# A nanobody interface on the FKBP-type domain of trigger factor

The target is the FKBP-type prolyl isomerase domain of trigger factor, a ribosome-associated chaperone, from *Acetivibrio thermocellus*. The site consists mainly of loops, with an aromatic cluster that strands help to form. The binder is a 116-residue nanobody, numbered sequentially rather than by an antibody scheme. All structures and binding outcomes here are computed, and none has been measured.

Target sequence: GDIVDIDFEGFIDGEPFEGGKASGYVLEVGSGTFIDGFEDQLIGGRPGDDIEVNVTFPEDYGKKELAGKPALFKVIVNDVKVKELP

Starting binder sequence: QVQLVESGGGLVQPGGRLRLSCAASGFTFRLNNMQWYRQSPGTERELVAAITSEHGRTDYGDSVKGRFTISRDNAKTTVYLEMNSLKPEDTATYYCSAEGRFNQYWGRGTQVTVSS

Predicted starting complex, target first:
């Protein structure tokens, strides 16, 4: 998938949570490193866009304080690069 | 579709050895940390071993340190757990897990039973 450079901040019940914020994070769409459905909500985003991403942490997520909880991520798309293969 | 399929479990006598494998598909294996957890009835699932996506750094639970070894093969998208000097206390369901920035996938587990 495409590679996006994003800033994000995540919220649970309106509160930021530890480890939920980053700037300049490089994400490969389709990698499975973010909550299922997160990466799909970035499709069609252009540099400069603000996107609100709504996802739910897996019920069996290892960090119990986050497991199964709905989260809102406020995302800024900084750059989009198409992954090119030889 | 993400799949983590564990194998290699079974019944073994104390002092024995087993090698668990976890075949992974449906996600970018090399970008995710890989882990083995275990759980006995009535207990919480506990971390046994972890190996990072970058540089392959390993970590182990205190009770298995020196006896168990985690490794990964990115070309085969497989993570392994070599278990030596097995004890009855190691009896559990062993789960493979893949962990990213904000995601975690789990296998269905494989049973390891250490009994005379």
């Amino acid at each position: 998938g495409d590679i996006v450079d994003i800033d994000f901040e995540g919220f649970i019940d309106g509160e930021p949570f530890e480890g939920g914020k980053a700037s300049g994070y490089v994400l490969e769409v389709g990698s499975g490193t973010f909550i299922d459905g997160f990466e799909d909500q970035l499709i069609g985003g252009r540099p400069g866009d603000d996107i609100e991403v709504n996802v739910t942490f897996p019920e069996d997520y290892g960090k119990k304080e986050l497991a199964g909880k709905p989260a809102l991520f406020k995302v800024i798309v900084n750059d989009v690069k198409v992954k090119e293969l030889p | 579709q993400v799949q983590l399929v564990e194998s290699g479990g079974g019944l073994v006598q104390p002092g024995g050895r087993l090698r668990l494998s976890c075949a992974a598909s449906g996600f970018t294996f090399r970008l995710n940390n890989m882990q083995w957890y275990r759980q006995s009835p009535g207990t919480e699932r506990e971390l046994v071993a972890a190996i990072t996506s970058e540089h392959g750094r390993t970590d182990y639970g205190d009770s298995v340190k020196g006896r168990f070894t985690i490794s990964r093969d990115n070309a085969k998208t497989t993570v392994y757990l070599e278990m030596n000097s097995l004890k009855p206390e190691d009896t559990a369901t062993y789960y493979c897990s893949a962990e990213g920035r904000f995601n975690q996938y789990w296998g269905r587990g494989t049973q390891v039973t250490v009994s005379s």

In the starting model, the binder's third complementarity-determining region (CDR3) lies along target residues Gly32 to Asp36, while CDR1 meets target Ser31. Each variant carries one binder substitution, made on the running best and compared with it. The starting design is the first running best.

## CDR3 along the target's central loop

The model output for Gly100Leu is greatly impaired binding. The binder's glycine only grazes target Thr33, and with leucine the complex cannot be modelled reliably. This CDR3 position may lack room for a side chain, or may need a backbone conformation that suits glycine.

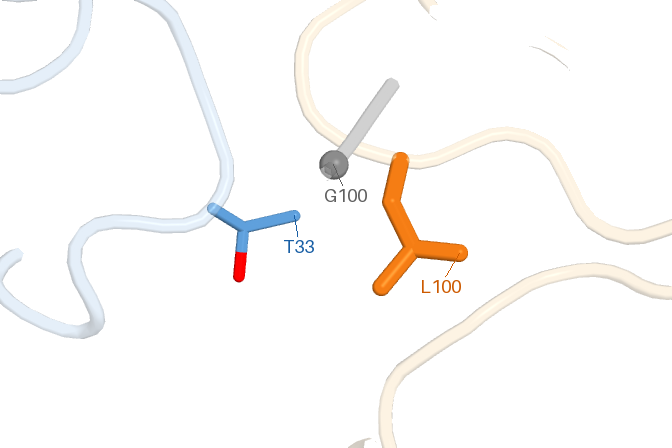
Gly100Leu is shown beside target Thr33, with the old side chain gray, the new one orange and target residues blue. Dashes in these pictures mark polar contacts in a single prediction; the text counts only contacts that most of the models share.

Within the binder, Phe102Met sharply decreases predicted affinity. The phenylalanine nestles among target Phe8, Gly19, Gly20, Phe34, Ile35, Phe57 and Phe73, while its backbone hydrogen-bonds to Thr33 and Ile35. Methionine yields no dependable pose. Although hydrophobic, its flexible chain probably fills this aromatic pocket less well than a flat ring.

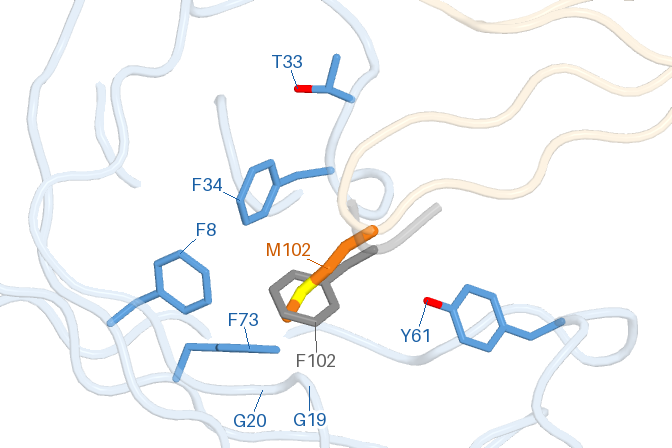
Phe102Met is shown with target Phe8, Phe34, Tyr61 and Phe73.

In this binder, Asn103Tyr is expected to reduce binding severely. The asparagine hydrogen-bonds to the backbone of target Gly32, Thr33 and Phe34 and to Asp36, and rests against Phe34 and Ile35. Tyrosine leaves the binder's placement uncertain, plausibly because a large ring cannot reproduce the close bonding of a small amide.

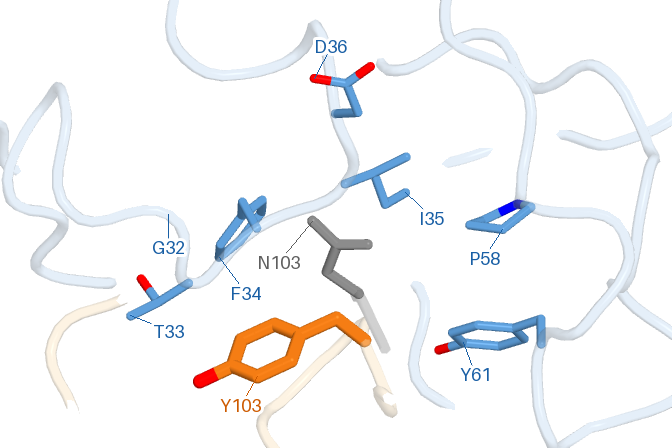
Asn103Tyr is shown with target Gly32 to Asp36.

In the Gly100Glu variant, the binder's modelled hold on the target is far weaker. No reliable arrangement replaces the glycine's light touch on target Thr33. Since charged and hydrophobic replacements fare alike, the difficulty seems to lie in having a sizeable side chain here.

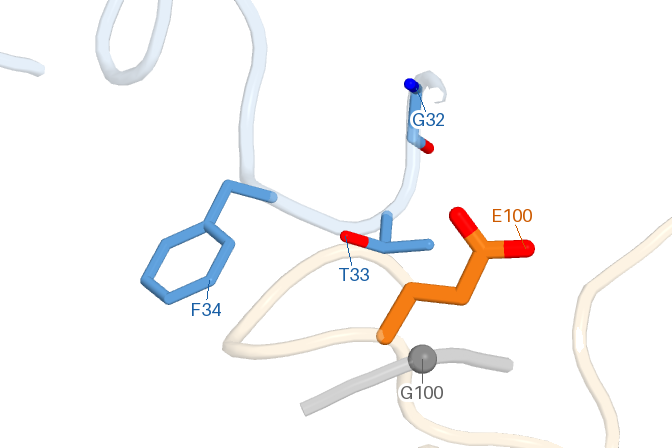
Gly100Glu is shown with target Gly32, Thr33 and Phe34.

The computed verdict on Asn103Arg is much worse binding. Arginine could in principle pair with target Asp36, but no credible complex emerges. Its long side chain probably overshoots the backbone groups that asparagine reaches.

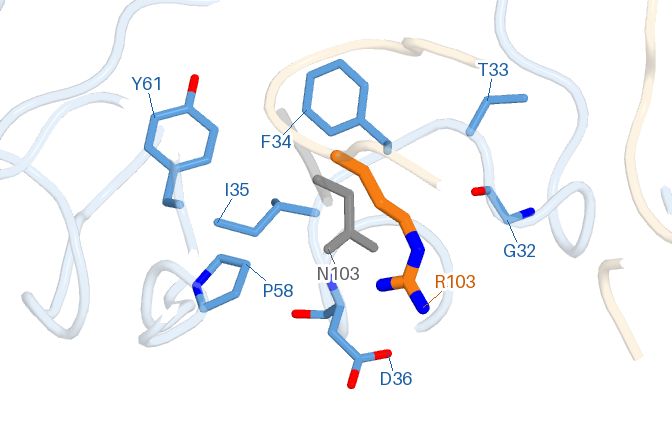
Asn103Arg is shown with target Gly32 to Asp36.

For Arg101Thr, the model indicates heavily impaired binding. The binder's arginine lies across target Tyr25 and Phe34, hydrogen-bonds to the Gly19 backbone and pairs its own backbone with Thr33. Threonine gives no trustworthy pose, and is probably too short to cover those rings.

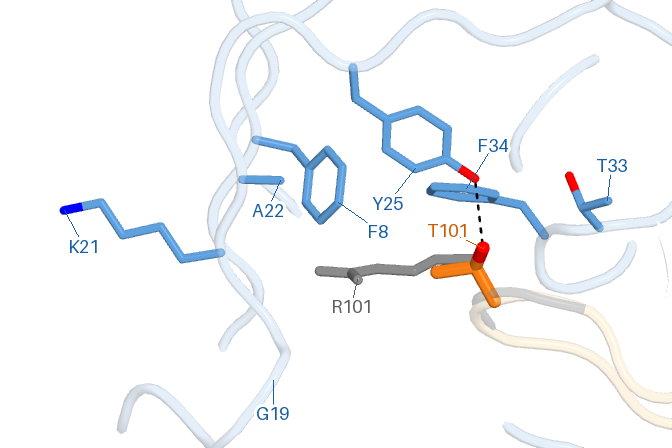
Arg101Thr is shown with target Gly19, Tyr25, Thr33 and Phe34.

The Tyr105Val change greatly lowers the binder's predicted affinity. Near the end of CDR3, the tyrosine leans on target Gly32 and hydrogen-bonds to Asp36. Valine has neither the ring nor the hydroxyl, which may be why the complex becomes poorly defined.

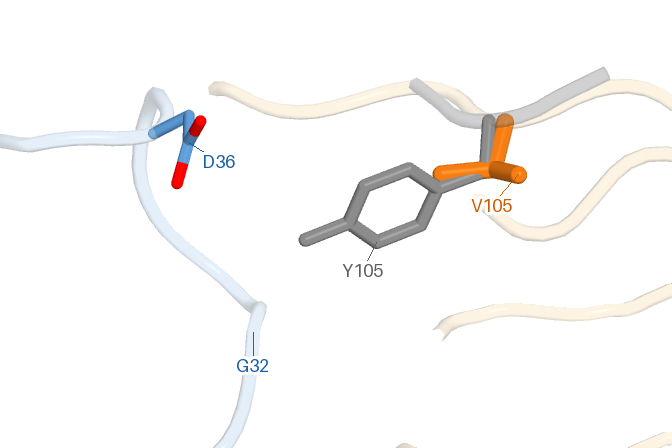
Tyr105Val is shown with target Gly32 and Asp36.

Arg101Lys is predicted to boost binding. Lysine keeps the contacts with target Tyr25 and Phe34 and the backbone bond to Thr33, but gives up the bond to Gly19, which therefore appears dispensable. A long, positively charged side chain is preserved, though the contacts do not explain why lysine is preferred. This variant becomes the running best.

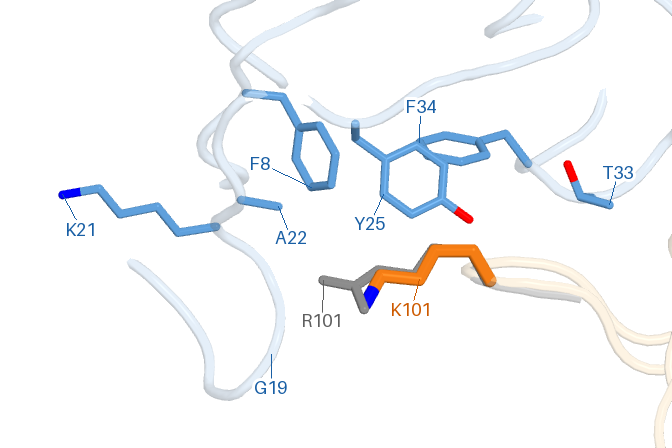
Arg101Lys is shown with target Gly19, Tyr25, Thr33 and Phe34.

## CDR1 beside the same loop

With Asn32Phe, the binder's computed hold is much stronger. The asparagine hydrogen-bonds to the backbone of target Ser31, whereas phenylalanine settles against Gly32 and Thr33. Binder Leu31 also gains contact with Thr33, while binder Tyr105 stops leaning on Gly32. Glycine leaves its backbone exposed, so a flat ring can plausibly cover this stretch closely. The substitution joins Lys101 in the running best.

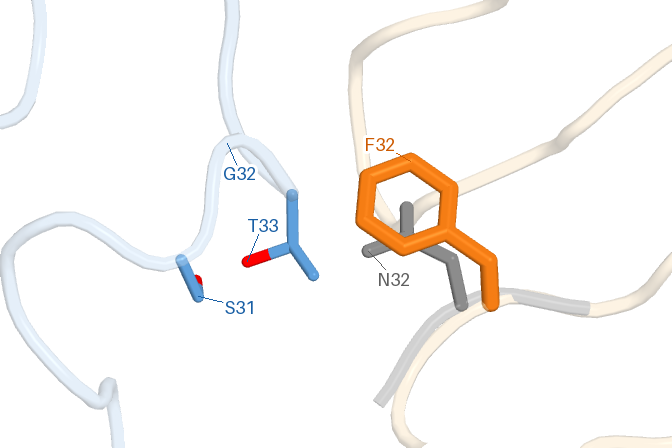
Asn32Phe is shown with target Ser31, Gly32 and Thr33.

## The CDR3 residues flanking the pocket

The predicted verdict on Tyr105Asn is worse binding. In the running best, the tyrosine hydrogen-bonds to target Asp36 and the Gly32 backbone, but asparagine makes no lasting contact. Nearby, binder Asn103 gains a backbone bond to Thr33 and loses touch with Ile35. Taken with the valine result, this suggests that position 105 needs reach as well as polarity.

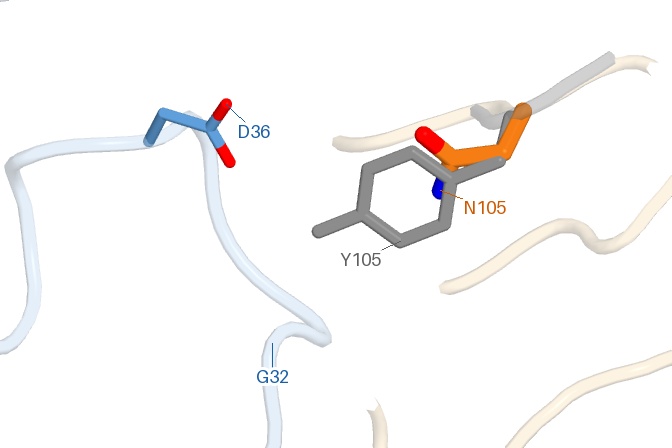
Tyr105Asn is shown with target Gly32 and Asp36.

Modelling Asn103Asp gives severely impaired binding, with no reliable pose. Aspartate is almost the same size as asparagine, but cannot donate side-chain hydrogen bonds to backbone carbonyls, and would bring a negative charge near target Asp36. The position appears to require both small size and a neutral donor.

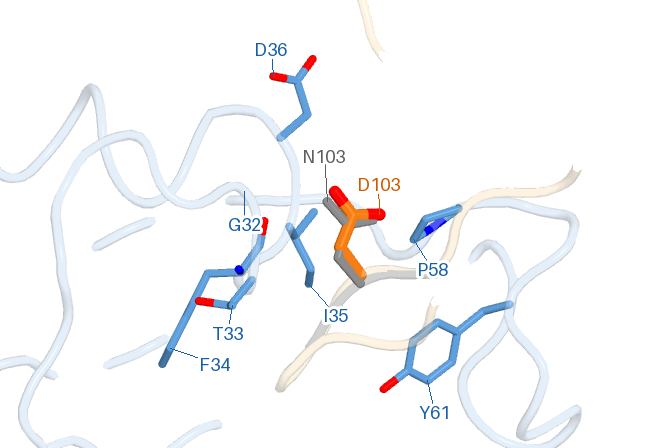
Asn103Asp is shown with target Gly32 to Asp36.

Within the binder, Lys101Phe causes a large fall in predicted affinity. The ring retains lysine's contacts with target Tyr25, Phe34 and Thr33, and even adds Phe8, so the contacts do not account for the result. Lost flexibility or lost positive charge, against an acidic target, may outweigh the extra packing.

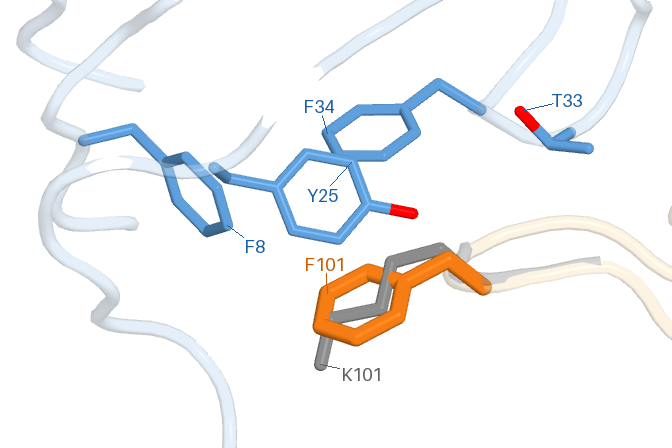
Lys101Phe is shown with target Phe8, Tyr25, Thr33 and Phe34.

Lys101Pro is expected to reduce binding drastically, and the model cannot place the binder with confidence. Proline lacks the reach to span target Tyr25 and Phe34. It also restricts the backbone and removes its amide hydrogen, which could disturb the pairing with Thr33.

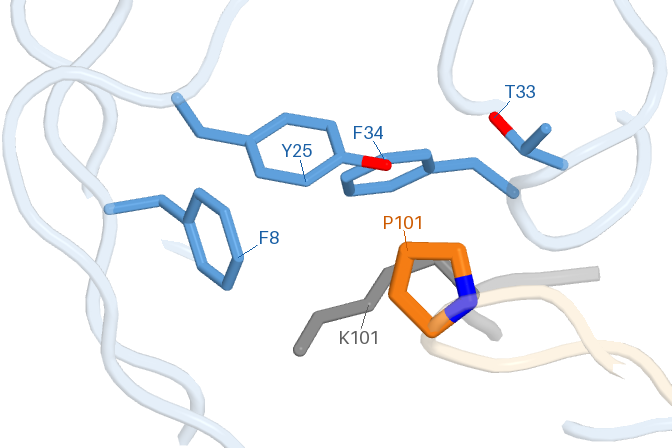
Lys101Pro is shown with target Phe8, Tyr25, Thr33 and Phe34.

In the Lys101Asp variant, the modelled hold is far weaker and the pose unresolved. Aspartate shortens the side chain and reverses its charge beside target Tyr25 and Phe34. Only arginine and lysine have fared well here, suggesting a preference for a long, flexible, basic residue, although neither forms a salt bridge with the target.

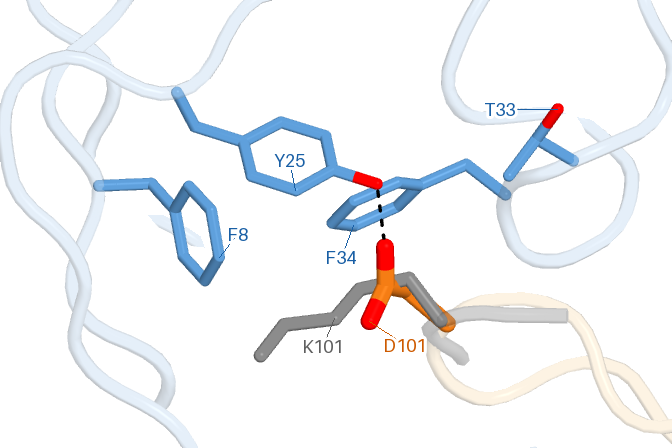
Lys101Asp is shown with target Phe8, Tyr25, Thr33 and Phe34.

## The pocket and its margins

For Phe32Trp, the computed verdict is much worse binding. Tryptophan still covers target Gly32 and Thr33 and adds a hydrogen bond to the Ser31 backbone, while binder Asn103 gains a backbone bond to Thr33. However, binder Thr28 loses its backbone bond to Ser31, and binder Leu31 shifts from Thr33 to Ser31. The larger ring seems to push the rest of CDR1 out of position.

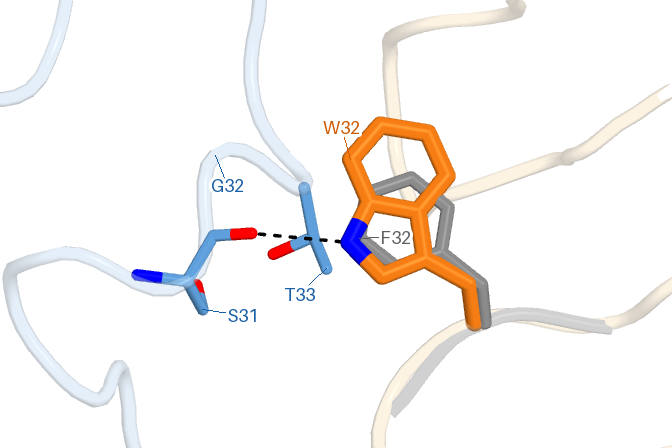
Phe32Trp is shown with target Ser31, Gly32 and Thr33.

The model output for Gln104Trp is improved binding. In CDR3, the glutamine touches target Tyr61 and hydrogen-bonds to the Gly62 backbone, whereas tryptophan spreads across Tyr61, Gly62 and Lys63. Binder Phe102 now reaches target Phe17, and binder Arg30 no longer sits near the like charge of target Lys83. Binder Asn103 gains a backbone bond to Thr33 but releases Ile35 and Asp36. Broader packing and a slightly reseated binder probably outweigh the lost contacts, and this variant becomes the running best.

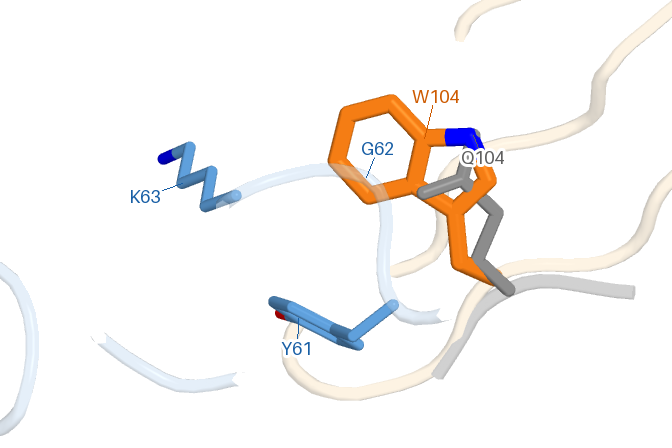
Gln104Trp is shown with target Tyr61, Gly62 and Lys63.

Within this updated binder, Phe102Met decreases predicted affinity. Methionine stays in the pocket and keeps the backbone bonds to target Thr33 and Ile35, but loses packing with Phe17, Gly19 and Ile35, while binder Asn103 comes to rest against Thr33. The penalty is smaller than in the starting design, perhaps because the surrounding interface now holds the loop in place.

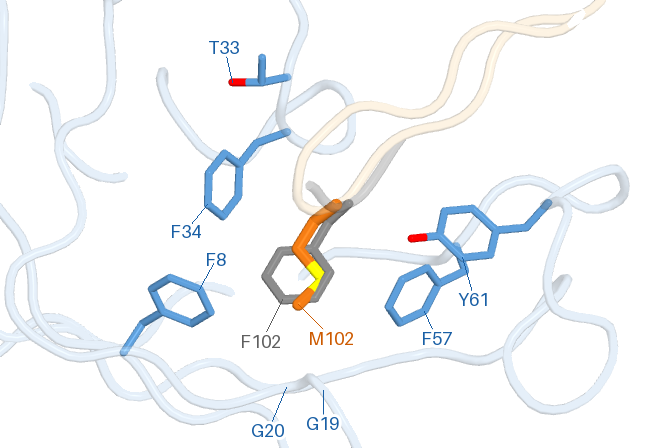
Phe102Met is shown with target Phe8, Gly19, Gly20, Phe34 and Phe57.

In this binder, Phe32Val is expected to reduce binding. Where phenylalanine covers target Gly32 and Thr33, valine only brushes Thr33, and binder Asn103 loses its bond to the Gly32 backbone. Hydrophobicity alone seems insufficient: valine is apparently too small and tryptophan too large.

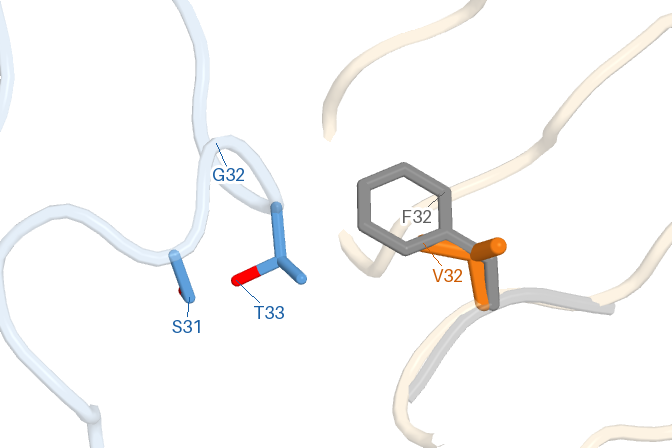
Phe32Val is shown with target Ser31, Gly32 and Thr33.

In the Trp104Met variant, the binder's predicted hold is far weaker. Methionine touches target Tyr61 but not Gly62 or Lys63. Binder Phe102 loses target Phe17, and binder Arg30 returns close to target Lys83, although binder Asn103 recovers Ile35 and Asp36. These changes largely reverse those seen with tryptophan, and methionine also lacks glutamine's bond to Gly62, supporting the inference that the broad ring is what helps.

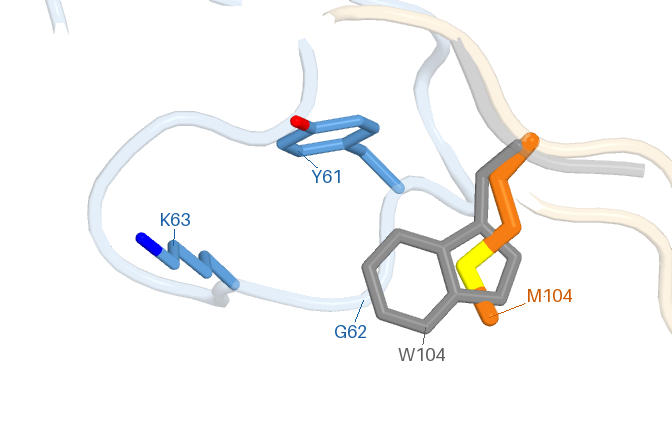
Trp104Met is shown with target Tyr61, Gly62 and Lys63.

## The complete interface

The best design overall carries Asn32Phe, Arg101Lys and Gln104Trp. It is predicted to bind far better than the starting design, and its interface is modelled with confidence.

Final binder sequence: QVQLVESGGGLVQPGGRLRLSCAASGFTFRLFNMQWYRQSPGTERELVAAITSEHGRTDYGDSVKGRFTISRDNAKTTVYLEMNSLKPEDTATYYCSAEGKFNWYWGRGTQVTVSS

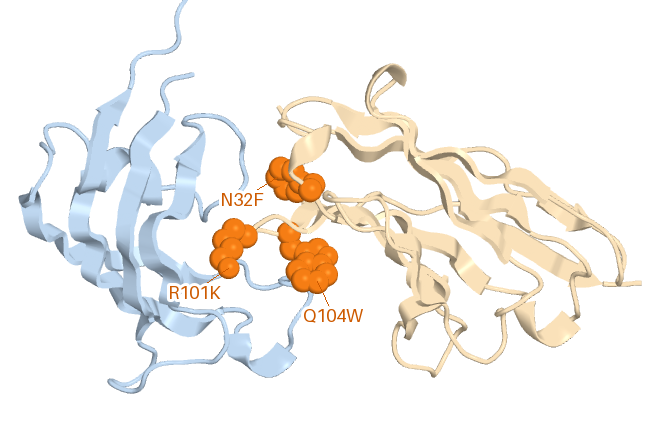
The whole final complex is shown with the target pale blue, the binder pale orange and the side chains that differ from the start as orange spheres.

The predictions favor a CDR3 that pairs its backbone with target Thr33 and Ile35 and sets Phe102 into the aromatic pocket. Around this anchor, they favor glycine at binder position 100, lysine at 101 across target Tyr25 and Phe34, asparagine at 103 for backbone hydrogen bonds, and tyrosine at 105 to reach target Gly32. At the margins, rings matched to the surface do best: binder Phe32 over target Gly32 and Thr33, and binder Trp104 over target Tyr61 to Lys63.

Further contacts are present but were not tested by substitution. In CDR1, Thr28 bonds to target Ser31, Arg30 forms a salt bridge with target Glu28, and Leu31 rests against Glu28 and Thr33. In the framework, Glu44 pairs with target Lys64, and Trp106 meets target Asp60.

The predictions disfavor sizeable side chains at binder position 100, short or aromatic residues at 101, bulk or charge at 103, and shorter side chains at 105. They also disfavor methionine in place of the rings at 102 and 104, and either valine or tryptophan in place of Phe32. Added contacts are no guarantee of better predicted binding, especially when they displace those of neighboring residues.